Designing a minibinder against arsenate reductase ArsC

A cysteine at the foot of a loop marks this site on ArsC, the arsenate reductase of Desulfoferrobacter suflitae. Beside it lie hydrophobic strands and several acidic side chains.

Target sequence: MEKLKILFLCTGNSCRSQMAEGWTRHLKTDLIEPYSAGVEPHGIDPRAVKAMAEVGIDISQHRSKDVSEVEQIDFDYVVTVCDRAHESCPFFPAKTKVMHVGFDDPPRLAAGSSSEEEIMAHYRRVRDEIRTFVEKLPSVLSDE

Starting binder, 68 residues: DRFMRALEKMIEFVNNNPEIKEKGLYKEILKEAKKVAEEFGLPEHQFPLLVFGILQYMRAWRKRKAAQ

Modelled complex:
């Protein structure tokens, strides 16, 4: 049995890509082997851990890691995770297919908030938007 | 094509710096990738892909060399 290997790639690998990895492992374990990484990792976001725990998913043991730590894996897909993206993916010179998906950045949204409750609402909304995207995997990756 | 030109610049960089290419010095690669992404005006979501792309190029090179 061979699962699709999907890398969720972002800058920091602290929140959104970790949530995507956690959701994918929870919802698609029979179909997908998920990974996540960043280019400048800076530790997992404790609020991301809390938000995922609220829905029964434990990412507390996840580690923020740079892309060189996962480069030896032959990924079927790389999904870049960023703030809203309207541009098409560039041609990539490997057999790995590339897609991008945009989600708001919860730490950035939280910067204007005055209470922990307001902050966590941002994390929960983005958490649930990521779930909706993951529910469409893997079929959404093959659409052109 | 901005992305492809940026990736070609990164390939030129590692080919001109064999120590980086052979040892996979991530911090040096990241430093140059930031300069190249800014030079070509790459969208934010393409920067991580540029870094991944050059690492994949270097991995392919190491695999080919190991097979000799």
């Amino acid at each position: 049995m061979e699962k699709l290997k999907i890398l969720f790639l972002c800058t920091g690998n602290s929140c959104r890509s970790q949530m995507a990895e956690g959701w994918t492992r929870h919802l698609k374990t029979d179909l997908i082997e998920p990974y996540s990484a960043g280019v400048e990792p800076h530790g997992i976001d404790p609020r991301a851990v809390k938000a995922m725990a609220e829905v029964g998913i434990d990412i507390s043991q996840h580690r923020s890691k740079d892309v060189s730590e996962v480069e030896q894996i032959d990924f079927d897909y790389v999904v870049t995770v960023c703030d809203r993206a309207h541009e098409s993916c560039p041609f990539f010179p490997a057999k790995t297919k590339v897609m991008h998906v945009g989600f708001d950045d919860p730490p950035r949204l939280a910067a204007g908030s005055s209470s922990e409750e307001e902050i966590m609402a941002h994390y929960r909304r983005v958490r649930d938007e990521i779930r909706t995207f993951v529910e469409k995997l893997p079929s959404v990756l093959s659409d052109e | 094509d901005r992305f492809m030109r940026a990736l070609e610049k990164m390939i030129e960089f590692v080919n001109n710096n064999p120590e980086i290419k052979e040892k996979g010095l991530y911090k040096e690669i990241l430093k140059e990738a930031k300069k190249v992404a800014e030079e070509f005006g790459l969208p934010e979501h393409q920067f991580p892909l540029l870094v991944f792309g050059i690492l994949q190029y270097m991995r392919a090179w190491r695999k080919r060399k190991a097979a000799q």

All structures and binding effects here are computed predictions, not measurements. Each round makes replacements in the baseline, the best design so far. Replacements always refer to the binder, and the residues they contact belong to the target.

Round 1. The binder's His45 touches the target's Cys82 and His100, Gln46 touches Pro90, and Pro48 meets Leu9 and Cys10. Is the binder weaker or stronger with H45E/Q46E/P48L? Prediction: stronger, so this becomes the baseline. Glu45 keeps only His100 and Glu46 has no lasting partner, while Leu48 adds Val39 and Thr80. Leucine plausibly fills this hydrophobic patch better, though the three replacements are not separated.

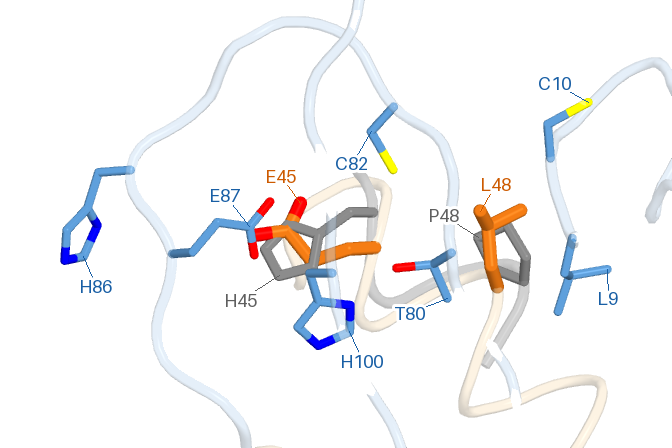
P48L and H45E near the target's Leu9, Cys10 and His100, with old side chains gray, new ones orange and target residues blue. These views use one predicted model apiece and draw its polar contacts as dashes; only those that persist from model to model count as bonds in the text.

Round 2. The binder's Phe52 sits among the target's Leu7, Phe75, Val78 and Phe92. Does F52L give the target a stronger partner? Prediction: no, a weaker one, and the baseline stays. Leu52 picks up Leu9 and Val67 but loses Leu7 and Phe75, suggesting that this pocket suits a broad aromatic ring.

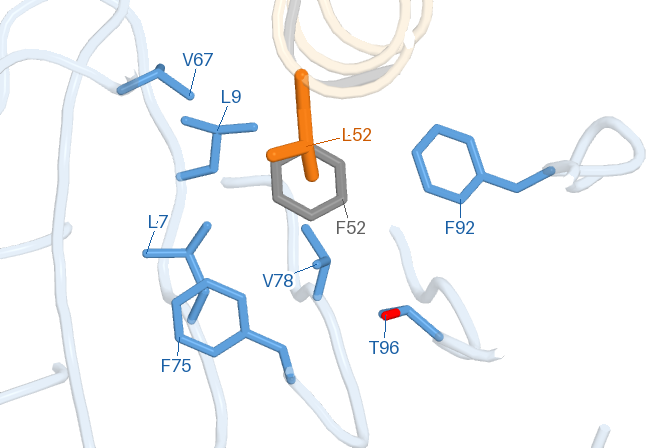
F52L among the target's Leu7, Phe75, Val78 and Phe92.

Round 3. The binder's Arg62 forms a salt bridge with the target's Glu71. What is the net effect of R62H? Prediction: a large loss in binding, so it is dropped. His62 finds no stable partner and the binder shifts position. Shorter and mostly uncharged, histidine probably cannot sustain the bridge.

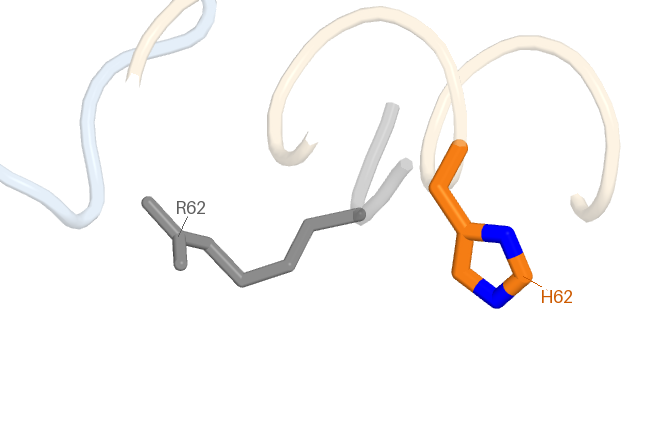
R62H with the two binders superimposed and no target residue near enough to draw.

Round 4. The binder's Met4 rests on the target's Pro93, Val51 rests on Val39, and Arg62 pairs with Glu71. How does M4I/V51I/R62F compare with the baseline? Prediction: it probably underperforms by far, and is dropped. No reliable bound arrangement emerges. Losing the arginine's charge would fit round 3, but the other replacements may contribute.

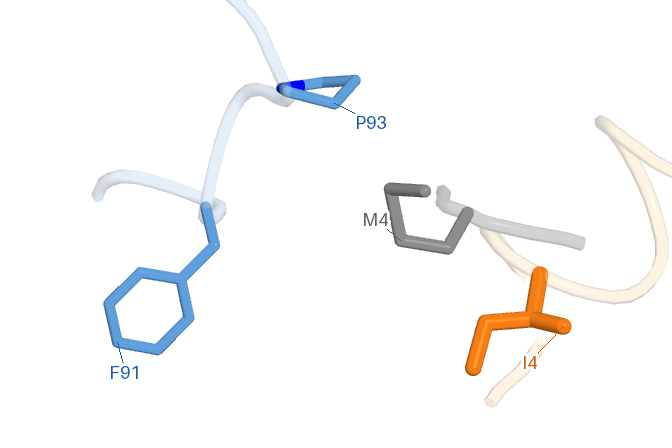
M4I overlaid on the baseline complex beside the target's Phe91 and Pro93.

Round 5. The binder's Glu46 has no lasting target contact. What is the effect of E46Q on binding? Prediction: positive, and it enters the baseline. The restored glutamine touches Pro90 and hydrogen-bonds to Glu87. A neutral amide likely suits this acidic neighbour better than another negative charge does.

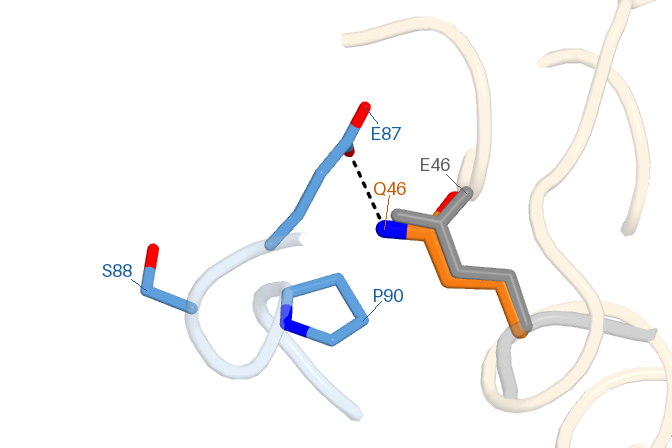
E46Q beside the target's Glu87, Ser88 and Pro90.

Round 6. The binder's Leu7 touches the target's Pro93, Gln46 meets Glu87 and Pro90, and Phe52 fills its hydrophobic pocket. How does L7V/Q46E/F52L affect the bound state? Prediction: it is greatly destabilised, and the baseline stands. The complex cannot be modelled with confidence. Glu46 and Leu52 each fared worse in earlier single comparisons, so the part played by Val7 is unknown.

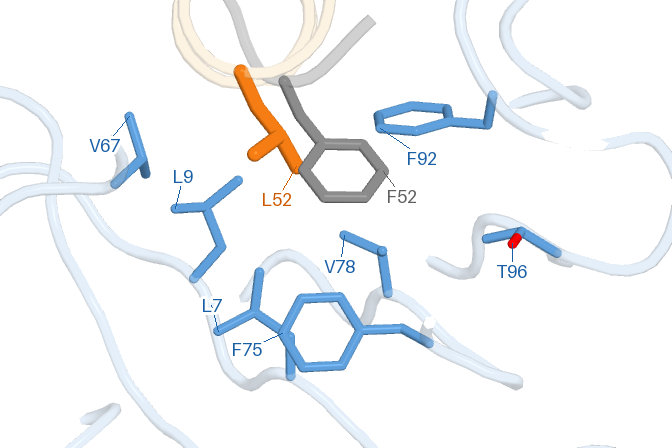
F52L with the target's Leu7, Phe75 and Phe92.

Round 7. The binder's Tyr26 hydrogen-bonds to the backbone of the target's Val39 and touches Asp66 and Ser68. Glu44 bonds to Thr11 and touches Cys82, while Leu55 covers Val67 and Ser68. Weaker or stronger with Y26R/E44K/L55A? Prediction: much weaker, so none is kept. Arg26 gains a salt bridge to Asp66 but loses Val39, Lys44 retains only Thr11, and Ala55 touches only Glu71. The new bridge apparently cannot repay the lost packing.

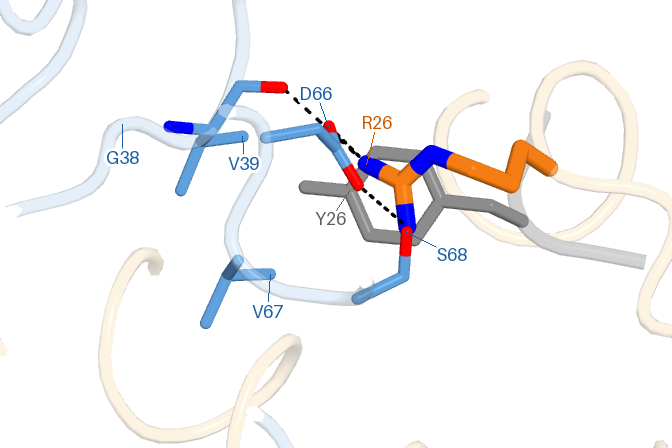
Y26R near the target's Val39, Asp66 and Ser68.

Round 8. The binder's Glu45 touches the target's Ala85 and His100 and hydrogen-bonds to His86 and Glu87. Arg59 bonds to the backbone of Glu71 and Gln72 and pairs with Asp74. Does E45H/R59K make a stronger partner? Prediction: yes, and both are carried forward. His45 nestles against Thr80, Cys89 and His100, bonding to the backbone of Glu87 and Ser88. Lys59 preserves the Asp74 bridge. The ring's fit may explain the gain, but neither replacement is tested alone.

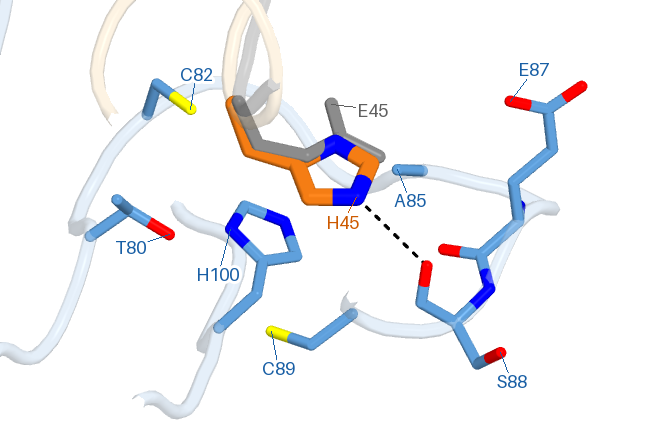
E45H among the target's Thr80, Glu87, Ser88, Cys89 and His100.

Round 9. The binder's Met4 touches the target's Pro93, Leu30 touches Val39 and Glu40, and Phe52 occupies its pocket. What is the net effect of M4K/L30A/F52Y? Prediction: essentially none, so the baseline remains. Lys4 loses its contact, Ala30 only grazes Val39, and Tyr52 retains Leu7, Phe75, Val78 and Phe92. The lost contacts seem dispensable, unless opposing effects cancel.

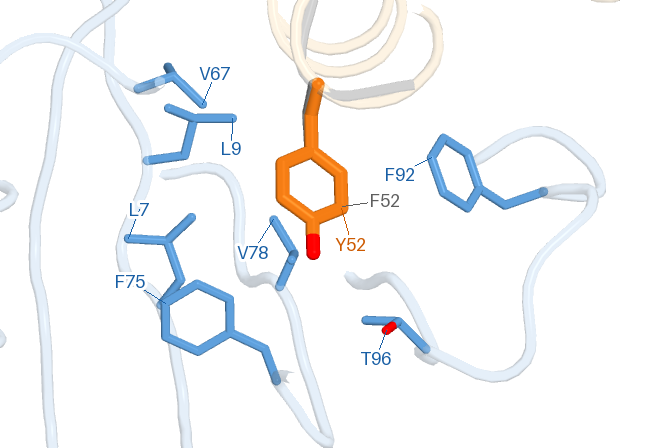
F52Y among the target's Leu7, Phe75, Val78 and Phe92.

Round 10. The binder's Leu7 touches the target's Pro93, Lys34 pairs with Glu40, and Leu55 covers Val67 and Ser68. How does L7K/K34L/L55I measure up? Prediction: it probably falls far below the baseline, and is dropped. Lys7 moves to Phe91 and Phe92, Leu34 loses the salt bridge, and Ile55 trades Ser68 for Glu71. The binder's first helix also loses other contacts, so the damage may have several sources.

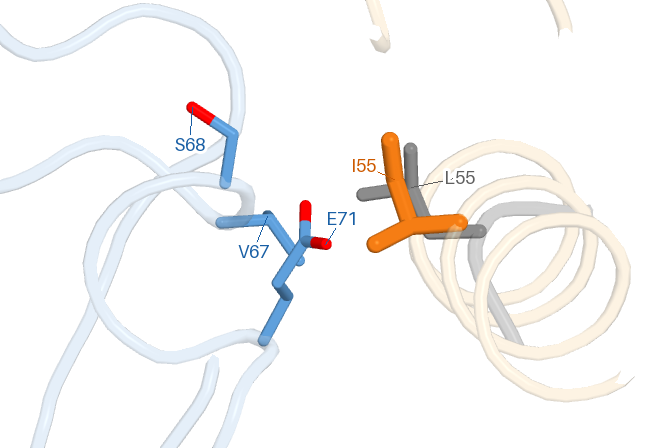
L55I beside the target's Val67, Ser68 and Glu71.

Round 11. The binder's Arg2 pairs with the target's Glu87, and Phe52 lies in its pocket. What does R2K/F52Y do to binding? Prediction: neutral, leaving the baseline in place. Lys2 loses the bridge, while Tyr52 keeps nearly all the ring's contacts. Either aromatic residue appears acceptable, and this bridge seems to add little.

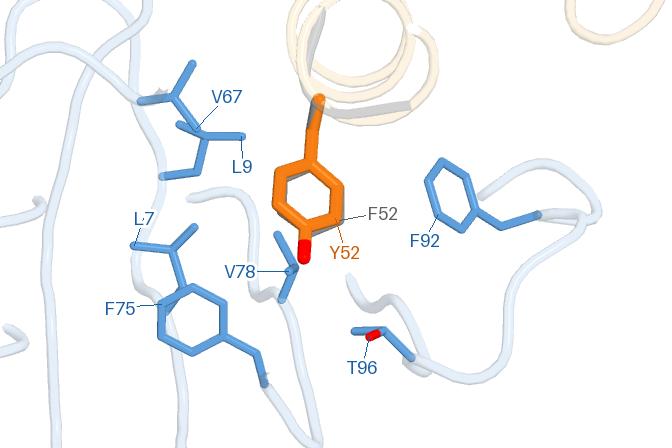
F52Y with the target's Leu7, Val67, Phe75 and Phe92.

Round 12. The binder's Ile11 has no regular partner, Leu48 spans the target's Leu9, Cys10, Thr11, Val39, Thr80 and Cys82, and Lys59 meets Glu71, Gln72 and Asp74. What happens to the bound state with I11K/L48P/K59R? Prediction: it is strongly destabilised, so the variant is dropped. Lys11 stays out of contact and Arg59 keeps the Asp74 bridge, but Pro48 retains only Leu9. That lost packing is the likeliest cause, consistent with round 1.

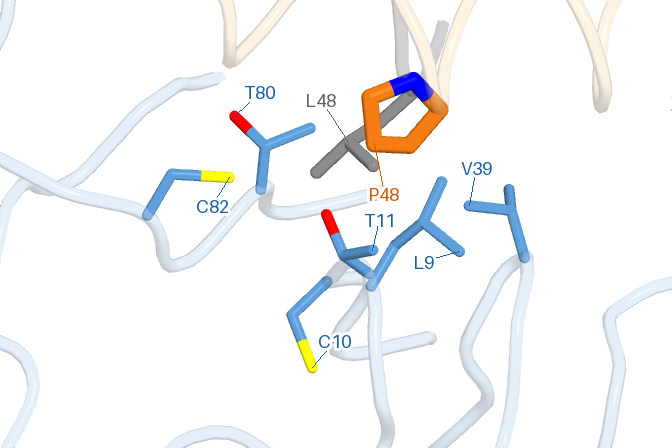
L48P near the target's Leu9, Cys10, Val39 and Thr80.

Round 13. The binder's Leu48 fills the patch around the target's Cys10, and Leu55 covers Val67 and Ser68. Weaker or stronger with L48K/L55K? Prediction: far weaker, and neither is kept. No trustworthy placement is found. Burying charges against largely nonpolar surfaces is probably costly, though either lysine could be responsible.

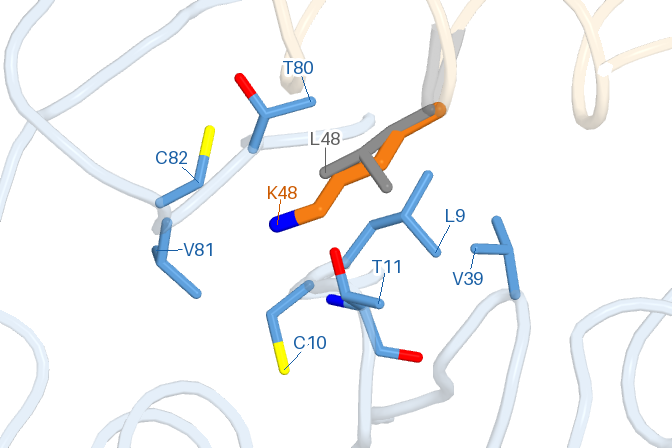
L48K overlaid on the baseline complex near the target's Leu9, Cys10 and Val39.

Round 14. The binder's His45 fits against the target's Thr80, Cys89 and His100 and bonds to the backbone of Glu87 and Ser88. Does H45K make a stronger partner? Prediction: no, a much weaker one, so histidine stays. The binder has no dependable docked position. Since histidine and glutamate are both accommodated, a long, positively charged side chain may be the problem, with the target's Arg16 nearby.

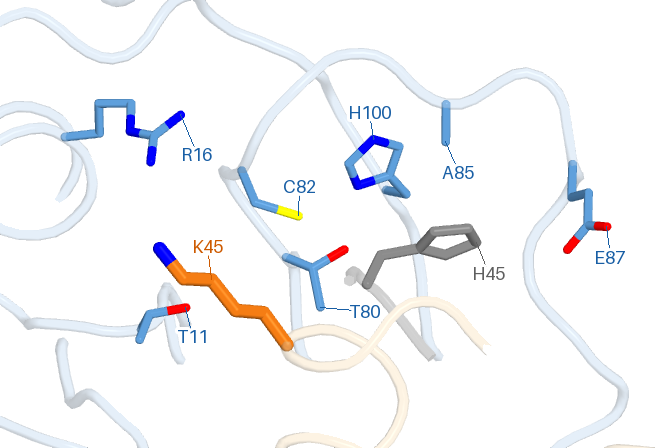
H45K overlaid on the baseline complex near the target's Arg16, Thr80 and His100.

Round 15. The binder's Glu44 bonds to the target's Thr11 and touches Cys82, close to the like-charged Asp83, while Leu48 fills the adjoining patch. What is the net effect of E44K/L48N? Prediction: a large loss in binding, and both are dropped. Lys44 loses its bond and approaches the positive Arg108. Asn48 bonds to Thr11 but gives up Cys10, Thr80 and Cys82. Repulsion and poorer packing may both contribute.

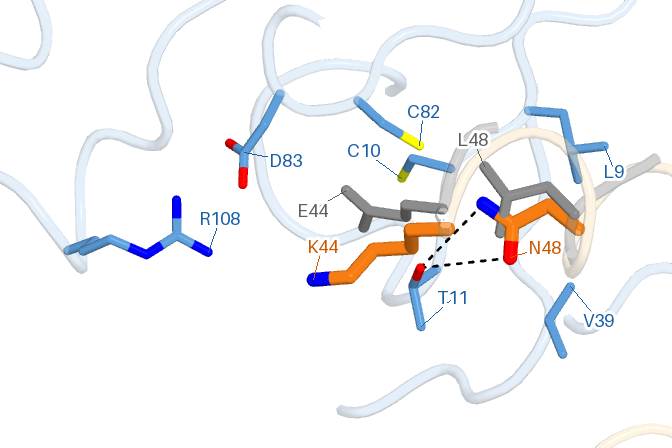
L48N and E44K near the target's Cys10, Thr11, Asp83 and Arg108.

Round 16. The binder's Lys34 forms a salt bridge with the target's Glu40. How does K34R compare with the baseline? Prediction: it probably matches it, and lysine stays. Arg34 makes the same bridge, so either positive residue seems to serve.

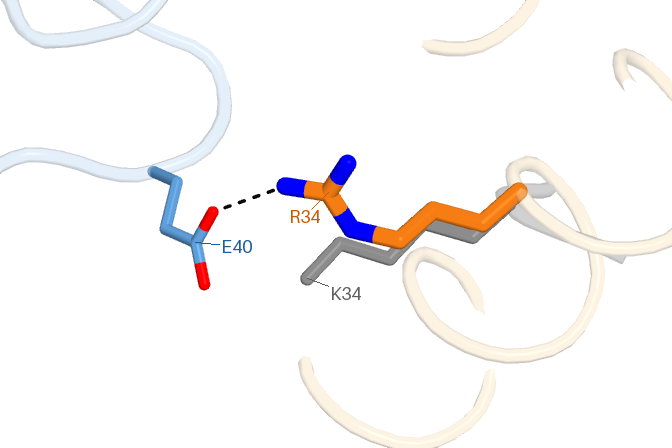
K34R beside the target's Glu40.

Round 17. The binder's Tyr26 bonds to the backbone of the target's Val39 and touches Asp66 and Ser68, while Glu44 reaches Thr11 and Cys82. What is the effect of Y26I/E44D on binding? Prediction: negative, so the baseline stands. Ile26 keeps only Asp66, and Asp44 loses both partners while remaining near Asp83. Both side chains may be too short for the original hydrogen bonds.

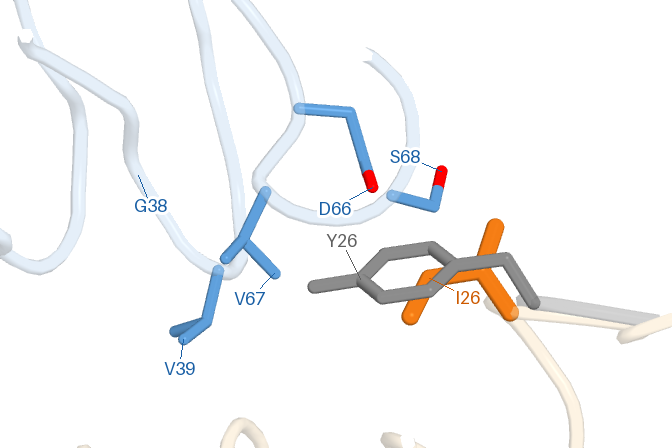
Y26I near the target's Val39, Asp66 and Ser68.

The best design overall comes from round 8. Its interface is confidently modelled, and it is predicted to bind far better than the start. With positions 45 and 46 restored, it differs only by P48L/R59K.

Final binder: DRFMRALEKMIEFVNNNPEIKEKGLYKEILKEAKKVAEEFGLPEHQFLLLVFGILQYMKAWRKRKAAQ

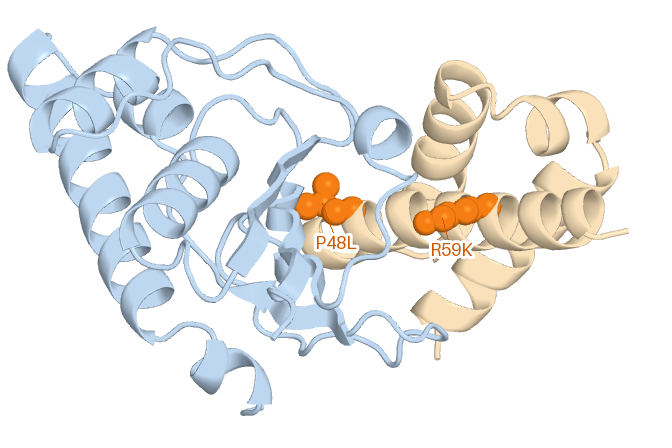
The final complex, with the target pale blue, the binder pale orange and side chains that differ from the start as orange spheres.

For this target, the predictions favor a hydrophobic core carried by the binder's fourth helix: leucine at 48 over the target's Leu9, Cys10 and Val39, and phenylalanine or tyrosine at 52 against Phe75 and Phe92. Beside these, they favor histidine at 45, neutral glutamine at 46 and arginine at 62 for the target's Glu71. Positive residues at binder positions 34 and 59 complement the target's Glu40 and Asp74. The binder's Tyr26, Glu44 and Leu55 look worth keeping, although they change only alongside other replacements, while positions 2, 4 and 30 appear more forgiving.

The predictions argue against lysine at 45, glutamate at 46, leucine at 52 and losing the charge at 62. On evidence from combined replacements, they also discourage proline, polar or charged residues at 48.